Redesigning a nanobody against a Ruminococcus DUF2726 protein

The target was a DUF2726 domain-containing protein from Ruminococcus: MNNTYNPLPQYKQMQYINTYGFYPYKERKLLTNNEYRFYYNLVQLADKYNLSVQVKMRLADIIEVDKCKITNQEYMSYFGKIKSKHIDFVLTHKYTMQMIAAIELDDKSHEKQKRIERDAFVNNALTAAGIDFIRSYNFNINSLEPILIYILRKKNIIK

The starting nanobody, numbered sequentially along its chain, was: EVQLVESGGGLVQAGGFLRLSCELRGSTLSNYFMAWFRQAPGKEREFVAGMDRNGASIEFVKGRFTISRDNAKSTVYLQMSSLKPEDTAIYFCARSQLVMITIDDDYYDYWGRGTQVTVSS

Computed backbone of the complex, before any changes:
């Protein structure tokens, strides 16, 4: 028996609300297998420092347009640049939810210049917002701990 | 034109000390993330140490290598101690395009020619 109050209409008994339309959606995995293996190792690292791992965070949920620096007309242009982008992983402090670092998964391509241009907007936006970020190549976790320690020291979270 | 000039490399016995210097010419250090990389024969270039404009540092060779800077002299240093044969490499000084930390050598726009460090057993 369902213990919750249910204010829904009488057709709640139907598994799908097909009376009003067509809803061709199915579950998808949040992470690929390689992303999950990286995530598993990242959680182990984060736990050492009382950090939580957030996955697939919208860029617009971690930075915002500074309305003091732009006009109302310009706001929609700058918001448009961040509204559909996301960050692969974000580290937050477990108890305060303080933003610690953004982590992007990437691969090294043959075209250094194209990779830098592709990444330039997000890198510049995070930098302007004062958010530290780390790029991990080929799902490599080994370099992350020294960088994380540096960031935590800079933020006076560890000694 | 911006130029990075390394010095201080050489041959040293295991357990020894070296101090590498990197002079930035044609610009000031004060706003840049500066780093040392190294490349041993047959290996990829790897990050060794870096320092942001506020003096916060990261050292991958923990406990043995220390980065420092002198903004008045536009110079970055790598103090190397307890040297081991595996530290044998060409050491490069580099200036980042970014204000913040990166260990990705693709984000460094100016590089020195490198200085050889050879540690004999």
């Amino acid at each position: 028996m369902n213990n919750t109050y249910n204010p829904l209409p009488q057709y709640k008994q139907m598994q799908y609300i097909n009376t009003y339309g067509f809803y061709p959606y199915k579950e998808r995995k949040l992470l690929t297998n390689n992303e999950y293996r990286f995530y598993y190792n990242l959680v182990q690292l984060a736990d050492k420092y009382n950090l939580s791992v957030q996955v697939k965070m919208r860029l617009a949920d971690i930075i915002e347009v500074d309305k003091c620096k732009i006009t109302n007309q310009e706001y929609m242009s700058y918001f448009g640049k961040i509204k559909s982008k996301h960050i692969d992983f974000v580290l937050t402090h477990k108890y305060t939810m303080q933003m610690i670092a953004a982590i992007e998964l990437d691969d090294k391509s043959h075209e250094k210049q194209k990779r830098i241009e592709r990444d330039a907007f997000v890198n510049n936006a995070l930098t302007a917002a004062g958010i530290d970020f780390i790029r991990s190549y080929n799902f490599n976790i080994n370099s992350l701990e020294p960088i994380l320690i540096y960031i935590l020291r800079k933020k006076n979270i560890i000694k | 034109e911006v130029q990075l000039v390394e010095s201080g490399g050489g041959l040293v016995q295991a357990g020894g000390f070296l101090r590498l210097s990197c002079e930035l010419r044609g610009s000031t250090l004060s706003n840049y993330f500066m780093a040392w990389f190294r490349q041993a024969p047959g290996k990829e270039r790897e990050f060794v140490a870096g320092m942001d404009r506020n003096g916060a540092s990261i050292e991958f060779v923990k406990g043995r290598f220390t980065i420092s800077r002198d903004n008045a002299k536009s110079t970055v240093y790598l103090q190397m101690s307890s040297l081991k044969p595996e530290d044998t490499a060409i050491y490069f000084c580099a200036r980042s395009q970014l204000v913040m930390i990166t260990i990705d050598d693709d984000y460094y726009d100016y590089w020195g020619r490198g200085t050889q460090v050879t540690v004999s057993s």

Every structure here was modeled, and every binding outcome was predicted from those models rather than measured.

Mutant 1. On this prediction, F33W, S57N and I58L would leave binding about the same. The binder's Trp33 leaned on target Tyr150, which phenylalanine had only grazed, while Leu58 kept the contacts of isoleucine with target Pro146, Ile147 and Tyr150. Elsewhere, a new hydrogen bond may have offset some lost packing. The starting design remained the running best.

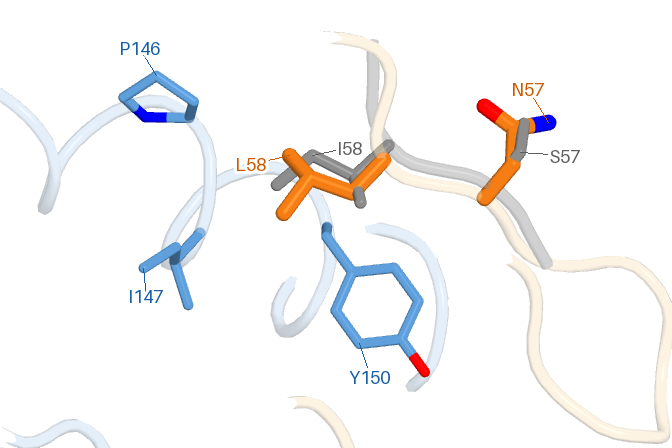
I58L and S57N near target Pro146, Ile147 and Tyr150, with old side chains gray, new ones orange and target residues blue. These views use one predicted model apiece and draw its polar contacts as dashes; the discussion ignores those that don't recur across predictions.

Mutant 2. The predicted effect of D52Y, D104S and Y107V on binding was strongly unfavorable. The binder's Asp52 and Tyr107 had hydrogen-bonded to target Tyr150 and Asn123, respectively, and its Asp104 had formed salt bridges with target Lys108 and Arg115. Serine could not supply that charge, but the mutant was not placed reliably, so its contacts were unknown.

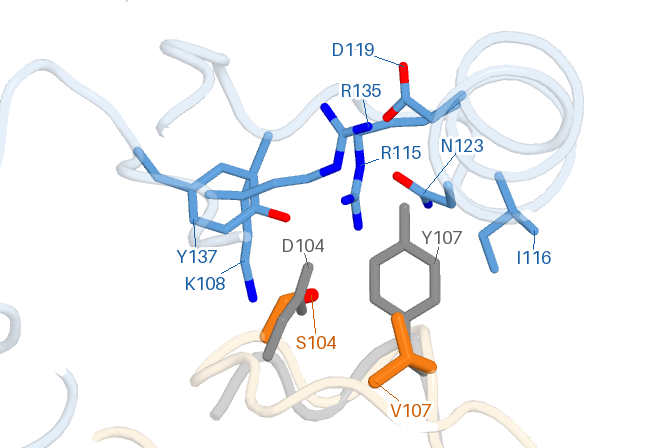
D104S and Y107V overlaid on the earlier pose, near target Lys108, Arg115, Asn123 and Tyr137.

Mutant 3. Scoring D52S, S57V and I58R suggested much poorer binding to the target. No dependable arrangement of the complex emerged. The binder's Ile58 had rested on target Pro146, Ile147 and Tyr150, a hydrophobic helical patch probably ill suited to arginine, although the other changes may have contributed.

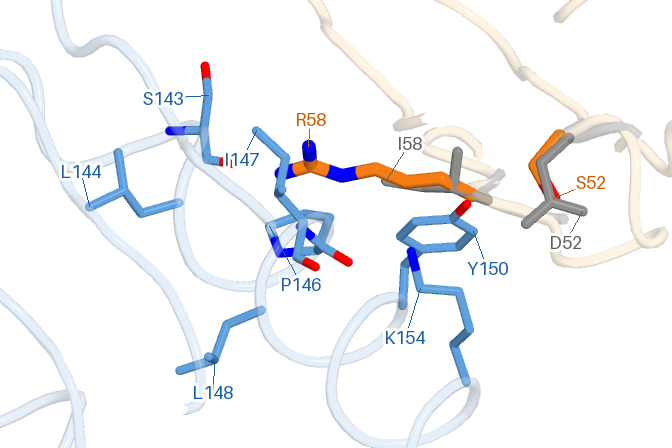
I58R and D52S overlaid on the earlier pose, near target Pro146, Ile147, Tyr150 and Lys154.

Mutant 4. Once I58V, I103P and D106E were introduced, the modeled interaction weakened. The binder's Ile58 and Ile103 had both touched target Ile147, and its Asp106 had paired with target Arg115. Valine offers less surface, proline restricts the backbone and glutamate extends the charge outward, but the new geometry was too uncertain to separate these effects.

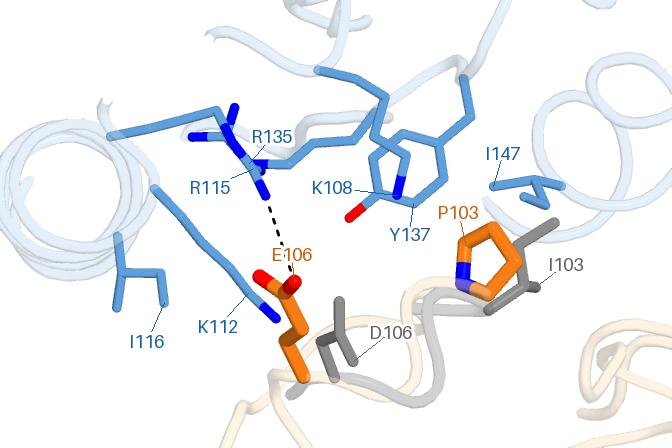
D106E and I103P with target Lys112, Arg115, Tyr137 and Ile147.

Mutant 5. With V99T and M100L, the nanobody was predicted to rank above the running best. In its third binding loop, CDR3, Met100 had lain against target Thr127, Asp132 and Phe133, whereas Leu100 met target Asn123. Position 99 still made no lasting contact. The binder's Asp106 gained a salt bridge to target Lys112, and its Tyr107 gained hydrogen bonds to target Arg115 and Asp119, perhaps outweighing losses nearby. Both changes were carried forward.

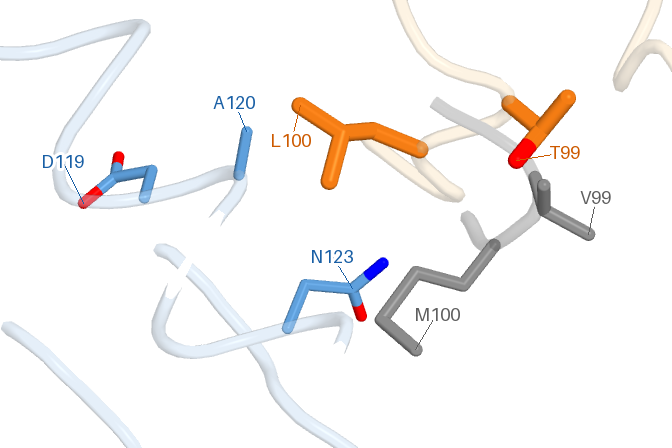
M100L and V99T near target Asp119, Ala120 and Asn123, with the old binder overlaid on the new pose.

Mutant 6. Predicted binding after D52R, I58V and Y107N was much weaker. The binder's Asp52 and Ile58 had both engaged target Tyr150, while its Tyr107 had combined hydrogen bonding with packing against target Ile116 and Asp119. Reversing one charge and shrinking two side chains plausibly disturbed both regions, though the model gave no trustworthy placement.

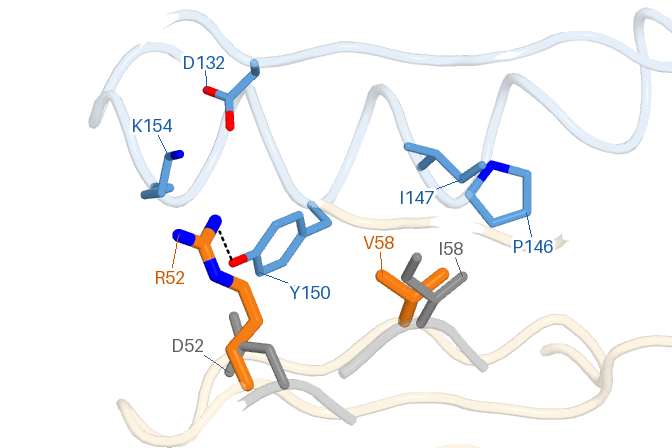
I58V and D52R with target Pro146, Ile147, Tyr150 and Lys154.

Mutant 7. On this prediction, I103L, D106E and Y107R would make binding far weaker. The binder's Asp106 had formed salt bridges with target Lys108, Lys112 and Arg115, and its Tyr107 had also bonded to Arg115. Arginine might have been repelled by this positive cluster, but the mutant's contacts could not be established.

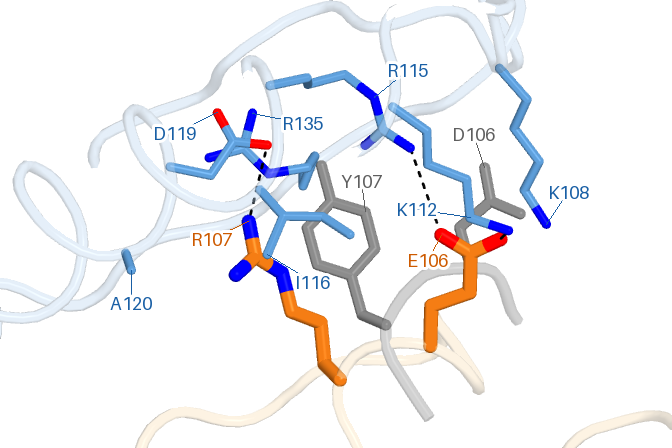
Y107R and D106E with target Lys108, Lys112, Arg115 and Asp119.

Mutant 8. For I101L alone, the computed effect on binding was unfavorable. The binder's Ile101 had touched target Tyr150, and Leu101 reached target Ile147 as well. Its Tyr107 also gained contact with target Arg135. These additions did not explain the decline.

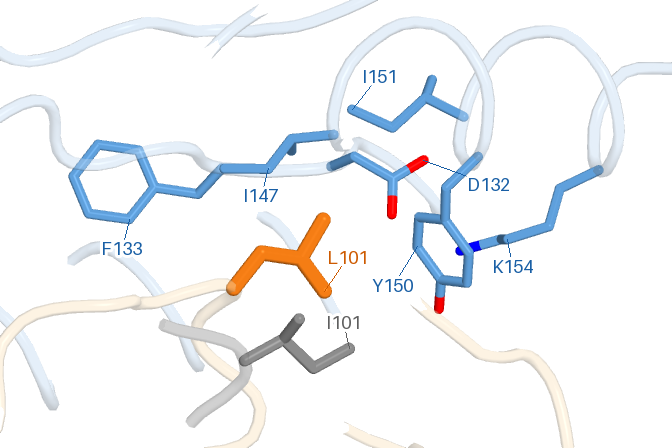
I101L among target Asp132, Phe133, Ile147, Tyr150 and Ile151.

Mutant 9. Scoring A56N suggested better binding to the target. In the binder's CDR2 loop, Ala56 had touched only target Tyr150; Asn56 kept that contact and also reached target Lys154. A longer, polar side chain probably suited this charged border of the hydrophobic patch. The change joined the running best.

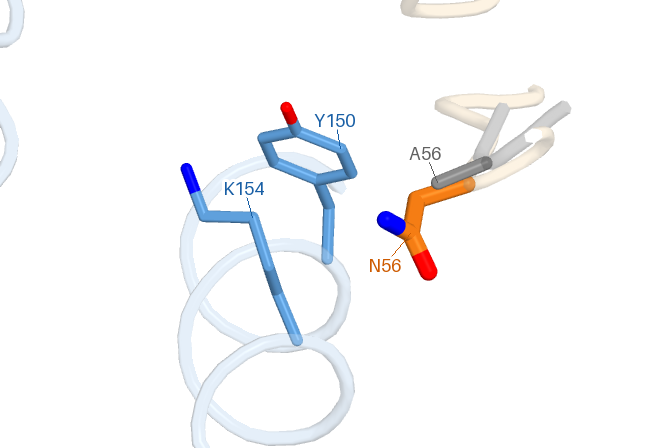
A56N beside target Tyr150 and Lys154.

Mutant 10. Once E59L, D106G and Y107M were introduced, the predicted interaction weakened sharply. The binder's Asp106 had held the target's positive cluster, and its Tyr107 had engaged target Ile116 and Asp119, but neither replacement kept a stable contact. The nanobody shifted, and its Asp104 lost a salt bridge to target Lys108. Position 59 stayed peripheral, making the CDR3 changes the likelier cause.

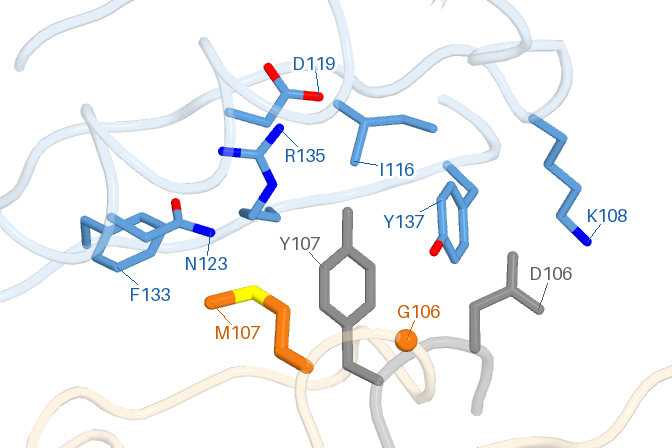
Y107M and D106G with target Lys108, Ile116, Asp119 and Arg135.

Mutant 11. With I58E, the binder was expected to rank far below the running best. Its Ile58 had covered target Pro146, Ile147 and Tyr150, and the glutamate version found no convincing fit. This single change suggested that the patch tolerated charge poorly, presumably because a carboxylate must shed water to lie against nonpolar groups.

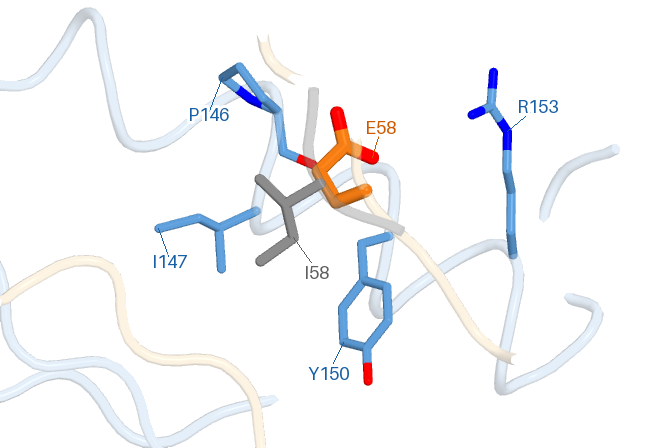
I58E with target Pro146, Ile147, Tyr150 and Arg153.

Mutant 12. Computed binding after D52V and S57T was much weaker. The binder's Asp52 had hydrogen-bonded to target Tyr150, which its Ser57 had merely brushed. A valine side chain cannot make that bond, a plausible explanation that the uncertain structure could not confirm.

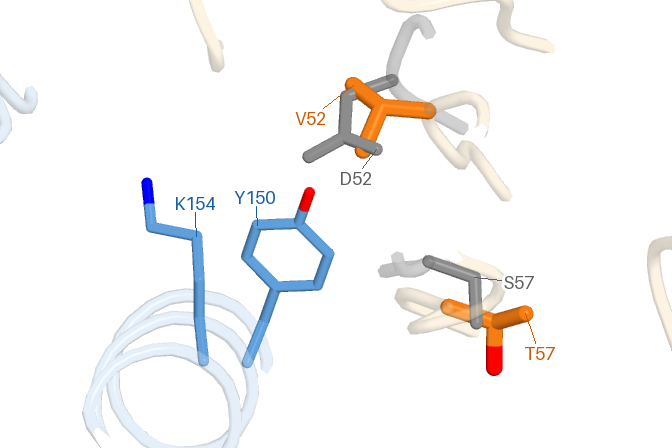
D52V and S57T near target Tyr150 and Lys154.

Mutant 13. On this prediction, F33R, S57Y and S96K would make binding stronger. None of the old side chains had held the target firmly. Now the binder's Arg33 hydrogen-bonded to target Tyr150 and its Tyr57 to target Arg153, while its Lys96 had no consistent partner. CDR3 also gained contacts with target Asn123, Asp132 and Phe133. All three changes were kept, with their separate contributions unresolved.

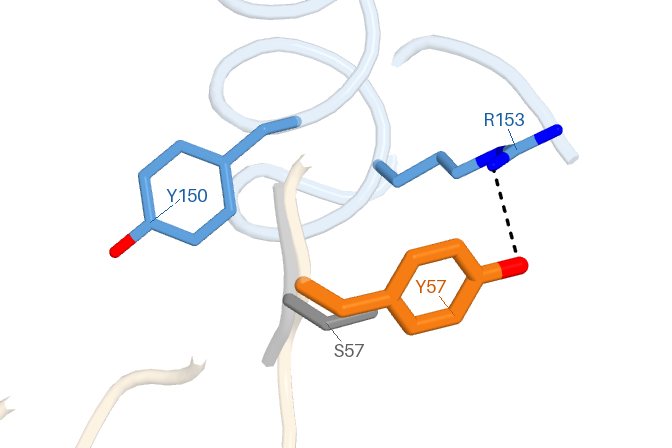
S57Y beside target Tyr150 and Arg153.

Mutant 14. The modeled effect of L98I, T102I and D106G on binding was strongly unfavorable. The binder's Asp106 had touched target Lys112 and paired with Arg115, whereas glycine only skimmed target Ile116. The nanobody moved, and its Thr99 and Leu100 lost hold of target Asn123. A new salt bridge from binder Asp105 to target Lys112 apparently did not compensate.

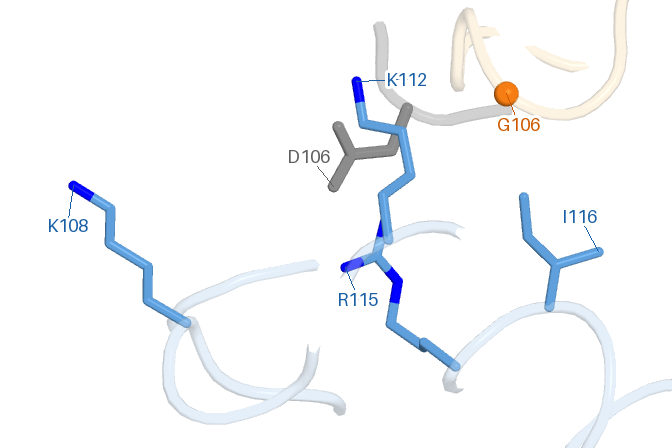
D106G with target Lys108, Lys112, Arg115 and Ile116.

Mutant 15. Scoring L29V and I58L suggested far poorer binding in the model. Binder position 29 made no persistent target contact before or after, and Leu58 met the same hydrophobic patch as Ile58. The contacts left this large loss unexplained.

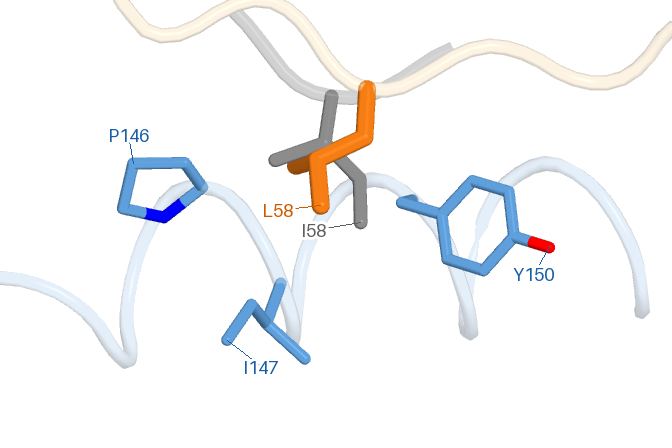
I58L against target Pro146, Ile147 and Tyr150.

Mutant 16. Once N31K, I58L and Q97V were introduced, the computed interaction weakened. Binder positions 31 and 97 still lacked stable target contacts, and Leu58 retained the patch. However, the binder's Tyr57 lost its bond to target Arg153, its Asp52 lost packing against target Tyr150, and its Asp104 approached the target's own Asp106. These losses and the like-charge encounter may have outweighed new contacts with target Thr127 and Ile147.

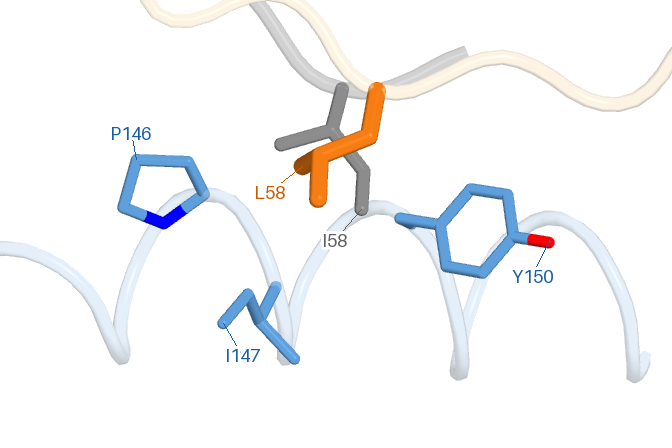
I58L beside target Pro146, Ile147 and Tyr150.

Mutant 17. With I101L and D104S, the binder was predicted to rank far below the running best. Its Ile101 had touched target Asp132, Tyr150 and Ile151, but leucine kept only Tyr150. Serine at binder position 104 gave up the salt bridge to target Lys108. Both changes could have mattered, and I101L had already fared worse alone.

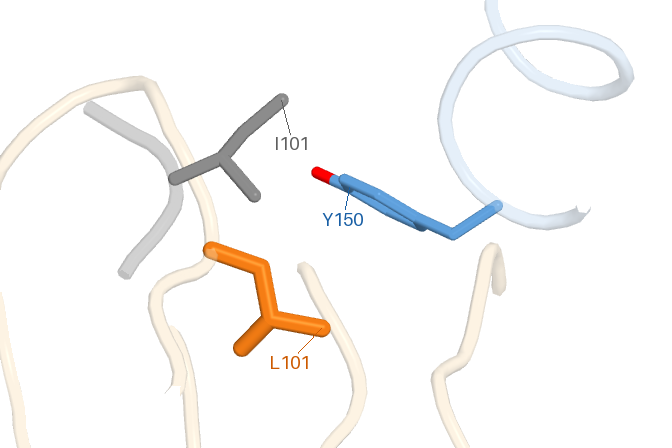
I101L beside target Tyr150, with the old binder overlaid on the new pose.

Mutant 18. Predicted binding after R33F, N54D and I58L was stronger. The binder's restored Phe33 packed against target Tyr150 where arginine had hydrogen-bonded, its Leu58 kept the patch, and position 54 remained without a steady partner. Its Thr99, Ile101 and Thr102 gained contacts with target Thr127, Ile147 and Arg135, respectively. Better seating of CDR3 may explain the gain, though no single change could be credited. All three were kept.

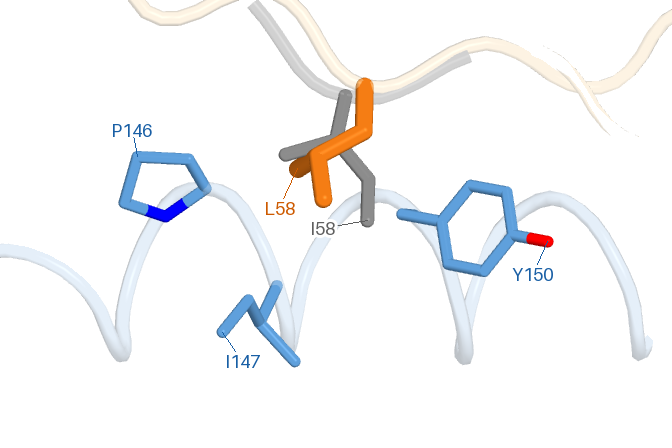
I58L with target Pro146, Ile147 and Tyr150.

Mutant 18 was the best design overall and was predicted to bind far better than the start. It carried N54D, A56N, S57Y, I58L, S96K, V99T and M100L: EVQLVESGGGLVQAGGFLRLSCELRGSTLSNYFMAWFRQAPGKEREFVAGMDRDGNYLEFVKGRFTISRDNAKSTVYLQMSSLKPEDTAIYFCARKQLTLITIDDDYYDYWGRGTQVTVSS

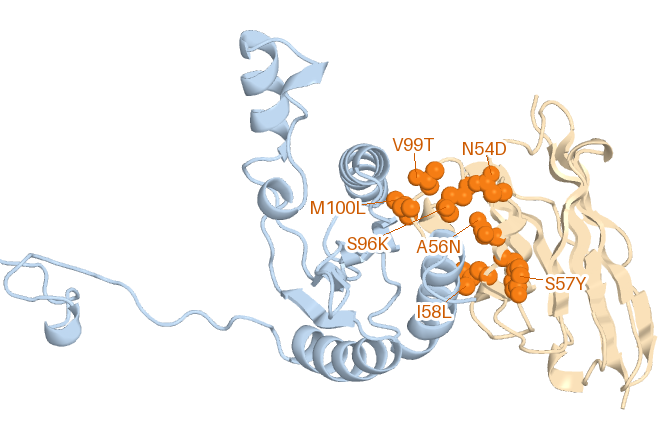
The final complex, with the target pale blue, the binder pale orange and side chains that differ from the start as orange spheres.

At the target helix bearing Pro146, Ile147 and Tyr150, the predictions favored a hydrophobic center with a polar rim. Binder position 58 suited isoleucine or leucine, although leucine gave mixed results and was never tested alone. The binder's Phe33 and Phe60 added aromatic packing, while its Asp52, Asn56 and Tyr57 met target Tyr150, Lys154 and Arg153, respectively.

In CDR3, the predictions favored a small hydroxyl side chain, Thr99, and a nonpolar one, Leu100, beside target Asn123. The binder's Ile101 packed against the hydrophobic helix while its backbone hydrogen-bonded to the target strand at Phe133 and Arg135. Its acidic Asp106 faced target Lys112 and Arg115, and its Tyr107 offered a ring to target Ile116 and a hydrogen bond to Asp119. The case for binder Asp104 was less clear, since it ended near a like charge.

The predictions argued most directly against glutamate at binder position 58 and leucine at 101. Every mutant that replaced the binder's Asp52, Asp104, Asp106 or Tyr107 also fared worse, so the predictions favored retaining them, although none was changed in isolation.